User: The target is ferredoxin from Ktedonobacter: MHEPIIESHLQQYTQACNYCHAVCEQTLHYCLHKGGRLLQGDCVQALIDCSQICQLTQDLTLRQSPLQERARDLCAEACHRCTQTCQQFQEDAQMHACANMCQQCATACQ

The starting nanobody, numbered sequentially along its chain: QVQLQESGGGLVQAGGSLRLSCAASGSNVILDLMGWYRQAPGKQRELVAVINAYFPSYADSVKGRFTISRDNAKNTVYLQMDSLRPEDTAVYYCNAKSLGEDVEEYWGQGTQVTVSS

A model of the two together, with the target as the first chain:
Amino acid sequence: MHEPIIESHLQQYTQACNYCHAVCEQTLHYCLHKGGRLLQGDCVQALIDCSQICQLTQDLTLRQSPLQERARDLCAEACHRCTQTCQQFQEDAQMHACANMCQQCATACQ
Amino acid sequence: QVQLQESGGGLVQAGGSLRLSCAASGSNVILDLMGWYRQAPGKQRELVAVINAYFPSYADSVKGRFTISRDNAKNTVYLQMDSLRPEDTAVYYCNAKSLGEDVEEYWGQGTQVTVSS
């Protein structure tokens, strides 16, 4: 019987992308309902881009696609952008959690 | 209607510890985000810690000293506060959000934490 092989870095990376995708989707929903300053600037666009790119990157990583490293680079860029936009609202608990998740995901993708 | 009930505040010496609790009751609303804000006299309310289904997050001023956790079965969030400083003196407010079709926000009435030097 094989003991589980823990691919800790790979598993942490795909978990980070999975969580970041989910939190970006929840944060988008939140922003659309709260309105106001959360809809101004690039925040909504950054959330959508980050959500989509994180999902793509997770899928490519799980399939061991030869595109996964380029996807990770793009994902890091999208997550950095999203971190910066969410940090403008750091006293808002949802935006704070989102910025934190995006920062962790950006780090994992580098 | 969701009600948030804080407990665990009080007076403690610097370097000491306190554990705050916040129990949610009154409705079958799923609370996607629970956390703590604090407000010291003459200051704006600030976020302390928040926890969602995935992970906790903390303000920089409390990282490494405070730990937020959640018991979903009891619909209760906890804030373990260690290495307390006089600067942590504030009223601590429980906050929760439901991210269903509508976004709803709930606040507790607050509990006083006083850290003496």

Model: Every structure and binding outcome here is a prediction from a modelled interface, not a measurement.

User: In the binder, CDR1's Asp32 grazes target Gln26, and CDR2's Tyr58 hydrogen-bonds through its backbone to target His96. Would Asp32→Phe + Tyr58→Arg tighten or loosen the grip?

Model: Loosen it greatly, the prediction says. The mutant cannot be placed reliably on the target, so contacts cannot explain the loss. The starting nanobody remains the reference, the design each mutant is built on and compared with.

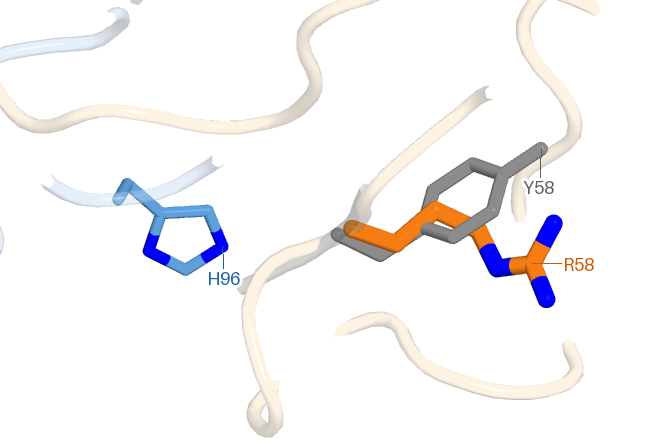
Tyr58→Arg overlaid on the reference pose near target His96, with the old side chain gray, the new one orange and the target blue. Each close-up shows one of several predicted models, with close polar atoms joined by dashes; some don't hold up in repeat predictions, and the text doesn't count them.

User: Binder Leu33 rests against target Ala93 and Gln94, while the backbone of CDR3's Glu101 bonds to target His33. Is Leu33→Asn + Glu101→Gly a weaker or stronger partner?

Model: Weaker, as modelled. Asn33 hydrogen-bonds to target Gln94, and Gly101's backbone bonds to target His29. Backbone bonds from binder Leu47 to target Glu91 and binder Gly100 to target His29 disappear. Lost nonpolar packing and a floppier CDR3 could both contribute.

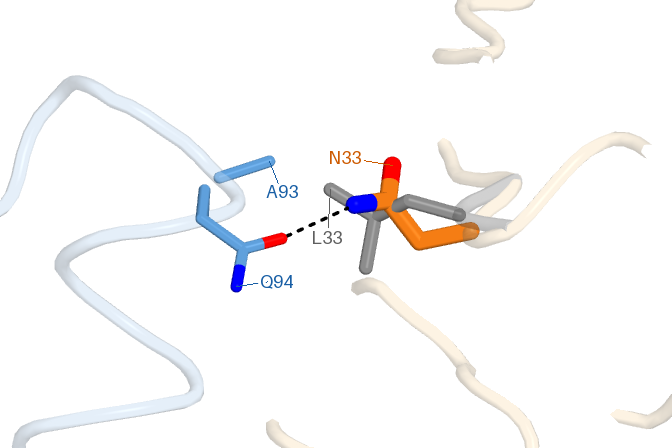
Leu33→Asn beside target Ala93 and Gln94.

User: Binder Ser57 sits against target Asn100 and hydrogen-bonds to it, and binder Gly100's backbone bonds to target His29. Does Ser57→Gly + Gly100→Asp strengthen the hold?

Model: No, predicted binding gets much weaker, and no dependable complex emerges. Removing serine's hydroxyl may cost a bond, while aspartate may resist a backbone shape that glycine allows.

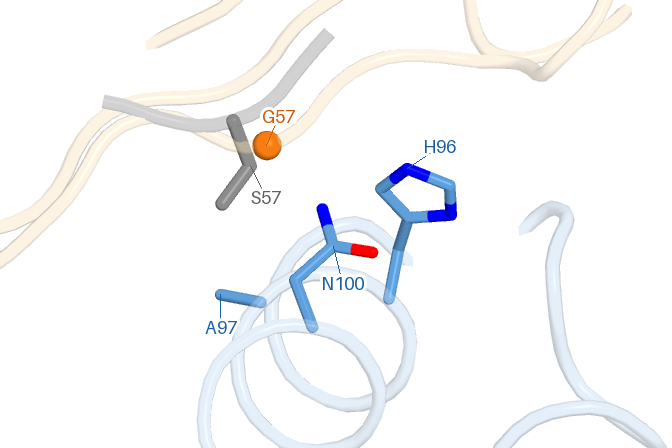
Ser57→Gly with target His96, Ala97 and Asn100.

User: CDR2's Phe55 lies against target Val23, Ala97 and Met101, and CDR3's Val103 against target Tyr30 and His33. Is Phe55→Glu + Val103→Ala going to bind worse?

Model: Yes, it is predicted to. Glu55 keeps target Met101, which binder Tyr54 now also reaches, and hydrogen-bonds to target Asn100 and Gln104. However, Ala103 only brushes target His33, and binder Leu47 and Ser57 lose their hydrogen bonds. The new polar contacts probably fail to repay the lost nonpolar ones.

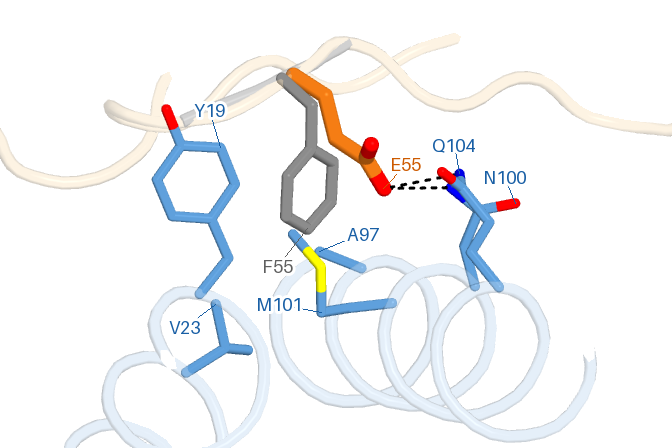
Phe55→Glu among target Tyr19, Val23, Ala97, Asn100, Met101 and Gln104.

User: In CDR3, Gly100 bonds to target His29, and Val103 meets target Tyr30 and His33. Would Gly100→Phe + Val103→Tyr tighten or loosen the grip?

Model: Loosen it sharply, by prediction. Tyr103 contacts target His29, Tyr30 and His33, hydrogen-bonding to His29 and the backbone of Tyr30, but Phe100 finds no lasting partner. Binder Leu99 and Glu101 lose their backbone bonds to the target, suggesting that the added bulk displaces the loop.

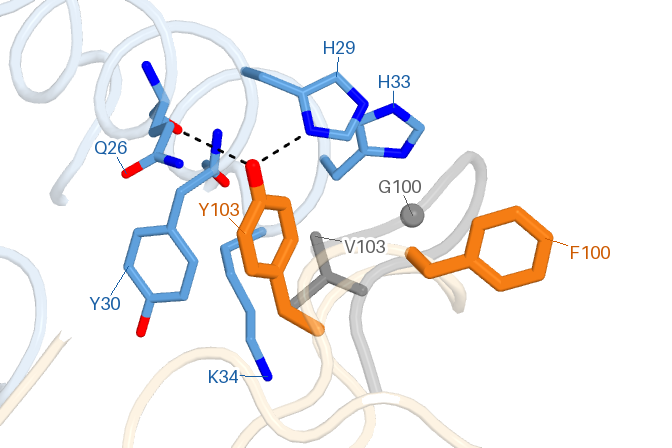
Gly100→Phe + Val103→Tyr with target Gln26, His29, Tyr30, His33 and Lys34.

User: Binder Ser57 bonds to target Asn100, while binder Leu99 leans on target Tyr30 and makes a backbone bond to target His29. Is Ser57→Arg + Leu99→Val a weaker or stronger partner?

Model: Far weaker in the prediction, with no trustworthy placement. Arginine may be too long for serine's spot, and valine may fall short of the tyrosine ring.

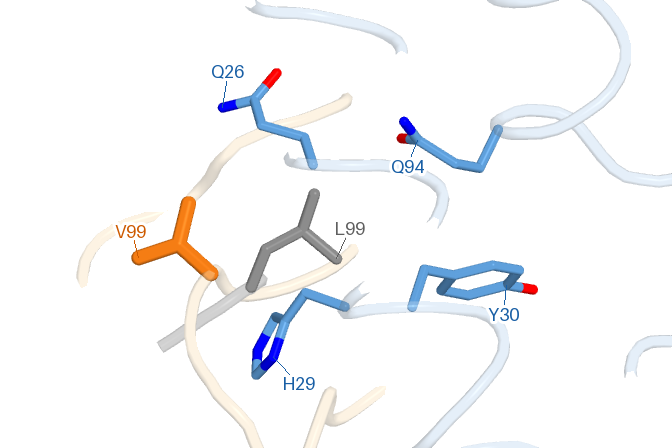
Leu99→Val overlaid on the reference pose, with target Gln26, His29, Tyr30 and Gln94.

User: Binder Tyr54 covers target Tyr19, Ala22 and Val23 along a helix, and binder Ser57 meets target Asn100. Does Tyr54→Gln + Ser57→Tyr strengthen the hold?

Model: No, modelled binding drops steeply, and the binder's position is uncertain. Glutamine may cover that nonpolar patch poorly, and a ring at position 57 may crowd the interface.

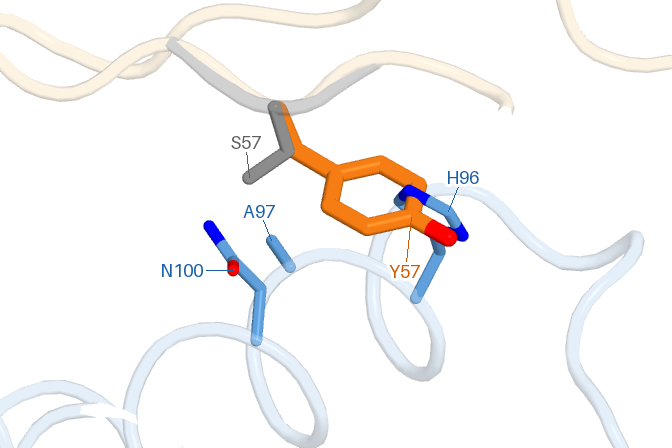
Ser57→Tyr superimposed on the reference pose, with target His96, Ala97 and Asn100.

User: Binder Glu101 has its backbone bond to target His33, and binder Val103 touches that histidine and target Tyr30. Is Glu101→Asp + Val103→Tyr going to bind worse?

Model: Yes, much worse, as computed. Tyr103 keeps valine's partners, but Asp101 hardly reaches target His33. Both mutants carrying Tyr103 lose the bond from position 101, so the ring may disturb the loop, though neither isolates it.

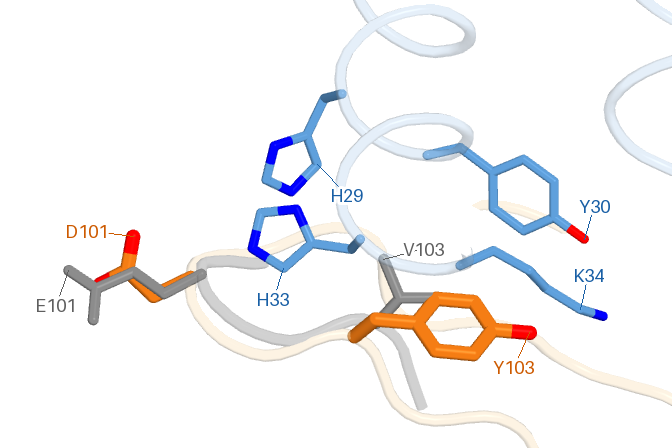
Glu101→Asp + Val103→Tyr near target His29, Tyr30, His33 and Lys34.

User: Binder Asn52 skims target Val23 and Ala97, which binder Phe55 contacts along with target Met101. Would Asn52→Tyr + Phe55→Tyr tighten or loosen the grip?

Model: The predicted grip loosens. Tyr52 meets target Val23 and bonds to Gln26, Tyr55 shifts to target Tyr19, Met101 and Gln104, and binder Asp32, Val50 and Ala53 gain contacts. Yet binder Tyr54 leaves target Ala22 and Val23, and binder Leu47 loses its bond to target Glu91. The new contacts seem to displace more valuable ones.

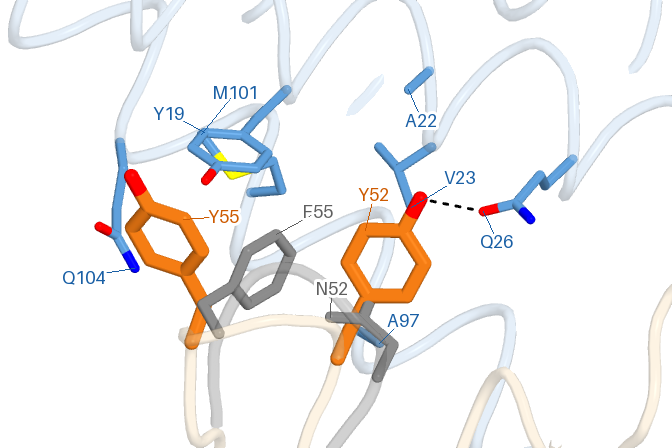
Asn52→Tyr + Phe55→Tyr among target Tyr19, Ala22, Val23, Gln26, Ala97, Met101 and Gln104.

User: Binder Leu33 sits on target Ala93 and Gln94, and CDR3's Glu105 just reaches target Lys34. Is Leu33→Trp + Glu105→Tyr a weaker or stronger partner?

Model: It is expected to be far weaker, with no clear binding arrangement. Tryptophan may overfill leucine's space, and tyrosine removes a negative charge that could attract the lysine.

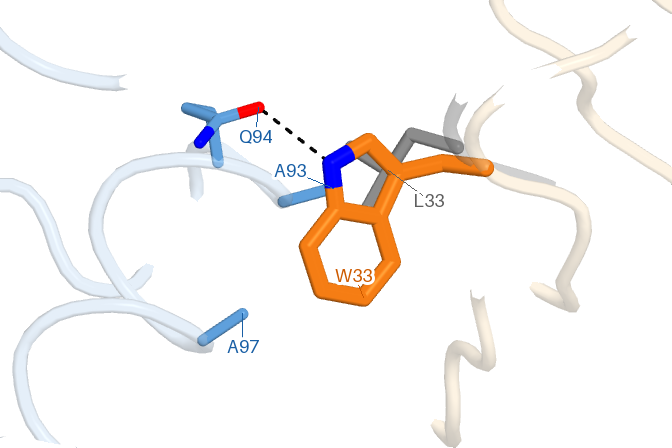
Leu33→Trp beside target Ala93, Gln94 and Ala97.

User: Binder Val50, in CDR2, shares target Ala93 with binder Leu33. Does Leu33→Trp + Val50→Leu strengthen the hold?

Model: No, predicted binding is again much weaker and the complex unresolved. A small alanine lets the binder approach closely, so larger side chains around it plausibly push the surfaces apart.

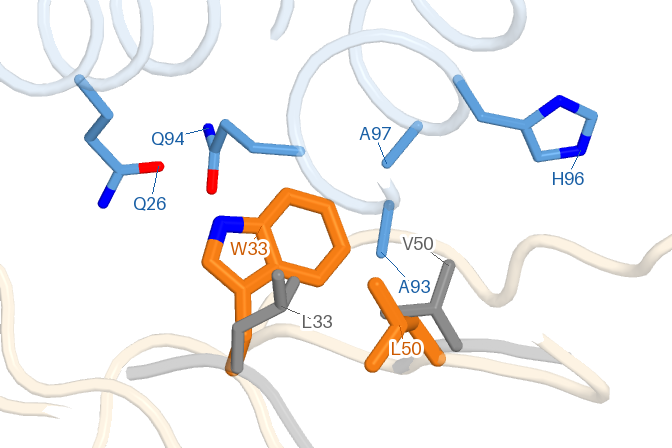
Leu33→Trp + Val50→Leu with target Gln26, Ala93, Gln94, His96 and Ala97.

User: CDR1's Ile30 has no consistent target contact, while binder Phe55 touches target Val23, Ala97 and Met101. Is Ile30→Thr + Phe55→Leu going to bind worse?

Model: No, it is predicted to bind better, and it becomes the reference. Thr30 also lacks a steady partner, while Leu55 lies against target Met101 and Gln104. Binder Tyr54 gains target Met101, binder Pro56's backbone bonds to target Asn100, and binder Ser57 moves its hydrogen bond from target Asn100 to His96. A smaller, still nonpolar residue may let CDR2 settle better, although Thr30 could help indirectly.

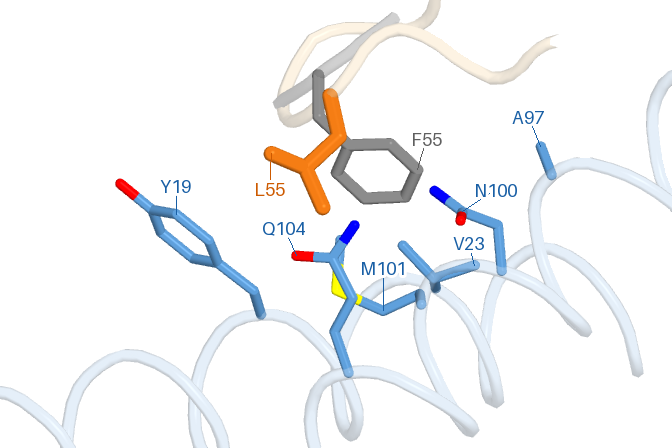
Phe55→Leu among target Tyr19, Val23, Ala97, Asn100, Met101 and Gln104.

User: Binder Val50 contacts target Ala93, and binder Ser57 now bonds to target His96 while resting against Asn100. Would Val50→Thr + Ser57→His tighten or loosen the grip?

Model: Loosen it severely in the model, leaving no reliable contacts to inspect. Threonine brings a hydroxyl to a nonpolar contact and histidine adds bulk, and either might be responsible.

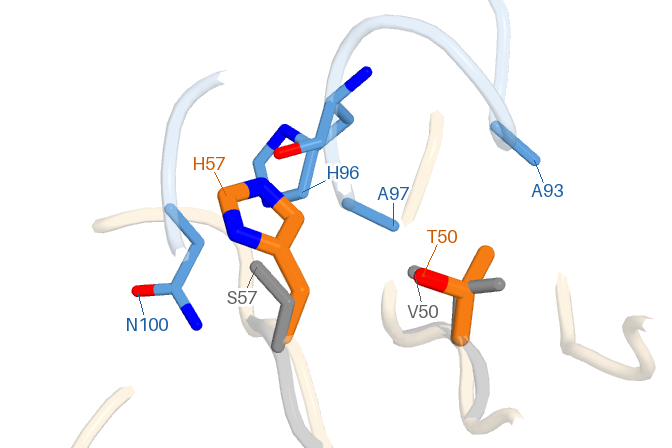
Val50→Thr + Ser57→His overlaid on the reference pose, with target Ala93, His96, Ala97 and Asn100.

User: With binder Ser57 against target His96 and Asn100, and binder Leu99 against target Tyr30, is Ser57→Asn + Leu99→Pro a weaker or stronger partner?

Model: Much weaker, by prediction, and its placement is doubtful. Proline could distort CDR3, or even asparagine could be too large at position 57.

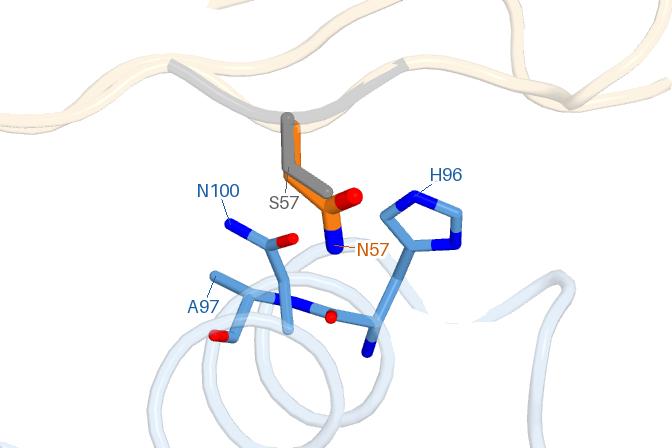
Ser57→Asn superimposed on the reference pose, with target His96, Ala97 and Asn100.

User: Binder Pro56 has a backbone bond to target Asn100, and CDR3's Lys97 lies against target Tyr30. Does Pro56→Ala + Lys97→Leu strengthen the hold?

Model: Yes, it strengthens predicted binding, and this mutant becomes the reference. Leu97 touches both target Tyr30 and Gln94. Ala56 only grazes target Asn100, but binder Leu55 now contacts that residue and binder Ser57 bonds to it again. Binder Leu99 gains target Gln26, while binder Tyr54 loses target Met101. Leucine may bridge the helices without burying a charge, and alanine may relax CDR2, but their contributions cannot be separated.

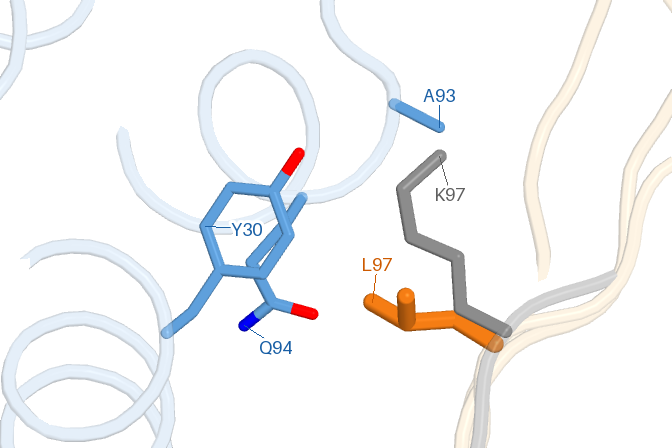
Lys97→Leu with target Tyr30, Ala93 and Gln94.

User: Binder Tyr54 covers target Tyr19, Ala22 and Val23, and binder Tyr58's backbone bonds to target His96. Is Tyr54→Leu + Tyr58→Gln going to bind worse?

Model: Yes, far worse, as modelled. Leu54 retains only target Tyr19, and Gln58 scarcely meets target His96. Packing also fades between binder Ser57 and target Asn100, and between binder Leu97 and target Gln94. One or both rings probably help seat the wider interface.

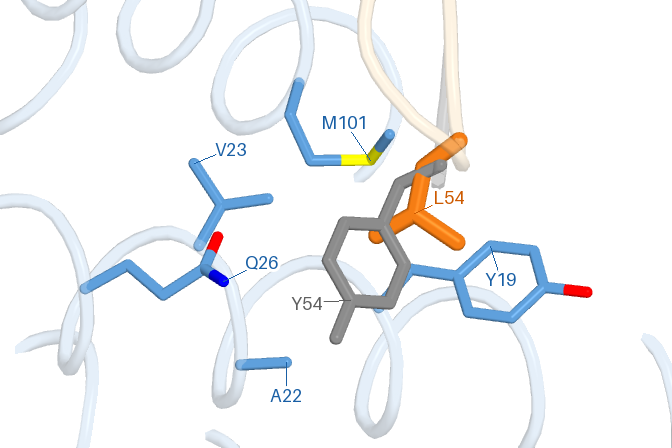
Tyr54→Leu near target Tyr19, Ala22, Val23, Gln26 and Met101.

User: Binder Tyr54 has that same patch, and CDR3's Asp102 lightly touches target His33. Would Tyr54→Ile + Asp102→His tighten or loosen the grip?

Model: The computed grip loosens greatly, with no settled orientation. Isoleucine may be a poor substitute for a broad ring, though losing the CDR3 charge might also matter.

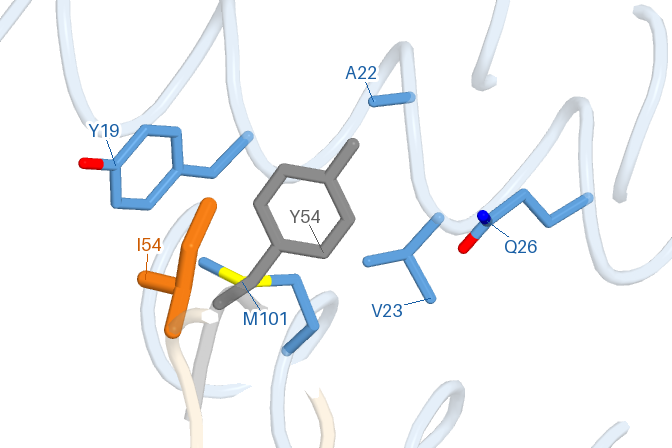
Tyr54→Ile overlaid on the reference pose, with target Tyr19, Ala22, Val23, Gln26 and Met101.

User: Binder Ala56 and Asp102 make only glancing contact with target Asn100 and His33, respectively. Is Ala56→Leu + Asp102→Ser a weaker or stronger partner?

Model: Far weaker, the prediction suggests, and no convincing complex forms. Such light contacts do not explain the loss, though altered loop shape might.

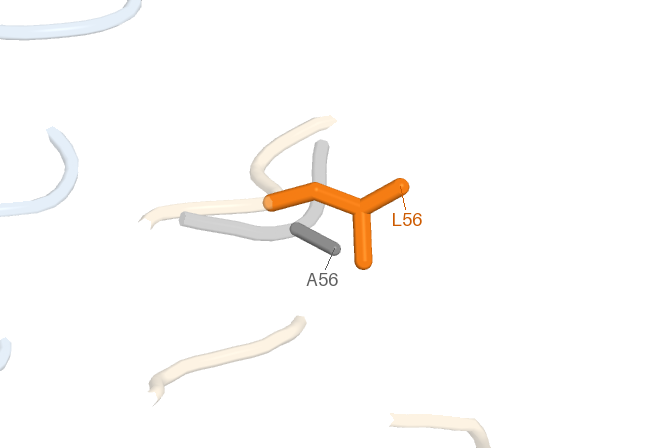
Ala56→Leu overlaid on the reference pose, with no target residue near enough to draw.

User: Binder Tyr54 spans target Tyr19, Ala22 and Val23, and binder Glu101's backbone bonds to target His33. Does Tyr54→Leu + Glu101→Ser strengthen the hold?

Model: No, predicted binding gets weaker. Ser101 preserves the backbone bond, while Leu54 touches target Tyr19 and Met101 but misses Ala22 and Val23. Both Leu54 mutants give up those residues, suggesting that tyrosine's reach matters, although each carries another swap.

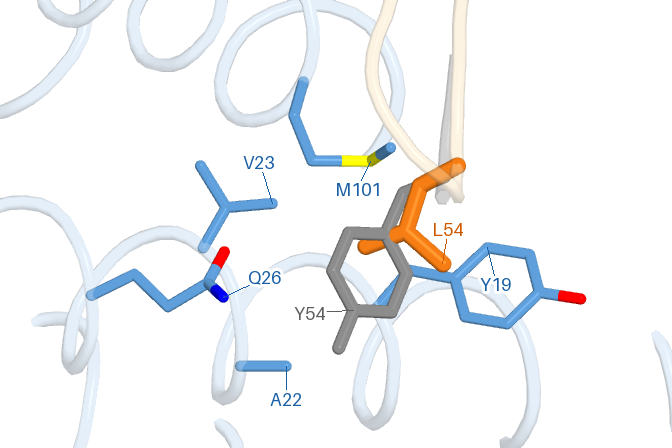
Tyr54→Leu with target Tyr19, Ala22, Val23, Gln26 and Met101.

User: Which design comes out best overall?

Model: The one carrying Ile30→Thr + Phe55→Leu + Pro56→Ala + Lys97→Leu, which has a confidently modelled interface and is predicted to bind far better than the start.

Its sequence: QVQLQESGGGLVQAGGSLRLSCAASGSNVTLDLMGWYRQAPGKQRELVAVINAYLASYADSVKGRFTISRDNAKNTVYLQMDSLRPEDTAVYYCNALSLGEDVEEYWGQGTQVTVSS

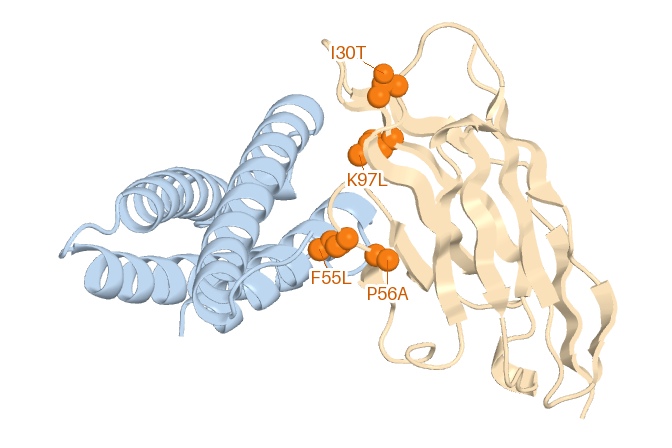
The whole final complex, with the target pale blue, the binder pale orange and side chains that differ from the start as orange spheres.

User: What does this target want from a binder?

Model: The predictions favor moderately sized nonpolar side chains against its helices, held in place by hydrogen bonds. Because the swaps come in pairs, preferences at single positions are inferences.

In CDR2, they favor aromatic Tyr54 over target Tyr19, Ala22 and Val23, and Leu55 against target Ala97, Asn100 and Met101. Beside these sit a compact Ala56 and a small, polar Ser57, which bonds to target His96 and Asn100.

Around target Ala93, they favor keeping binder Leu33 and Val50 aliphatic and no larger. Framework Tyr37 bonds to the backbone of target Glu91 and Ala93, while the backbones of binder Leu47 and Tyr58 bond to target Glu91 and His96, respectively.

In CDR3, they favor Leu97, Leu99 and Val103 around target Tyr30, with a loop shape that preserves backbone bonds from binder Leu99 and Gly100 to target His29, and from binder Glu101 to target His33. Binder Glu105 adds a salt bridge to target Lys34.

The predictions argue against extra bulk at binder positions 33, 50, 100 and 103, against replacing binder Tyr54 or Ser57, and against gaining new contacts at the expense of this packing and these backbone bonds.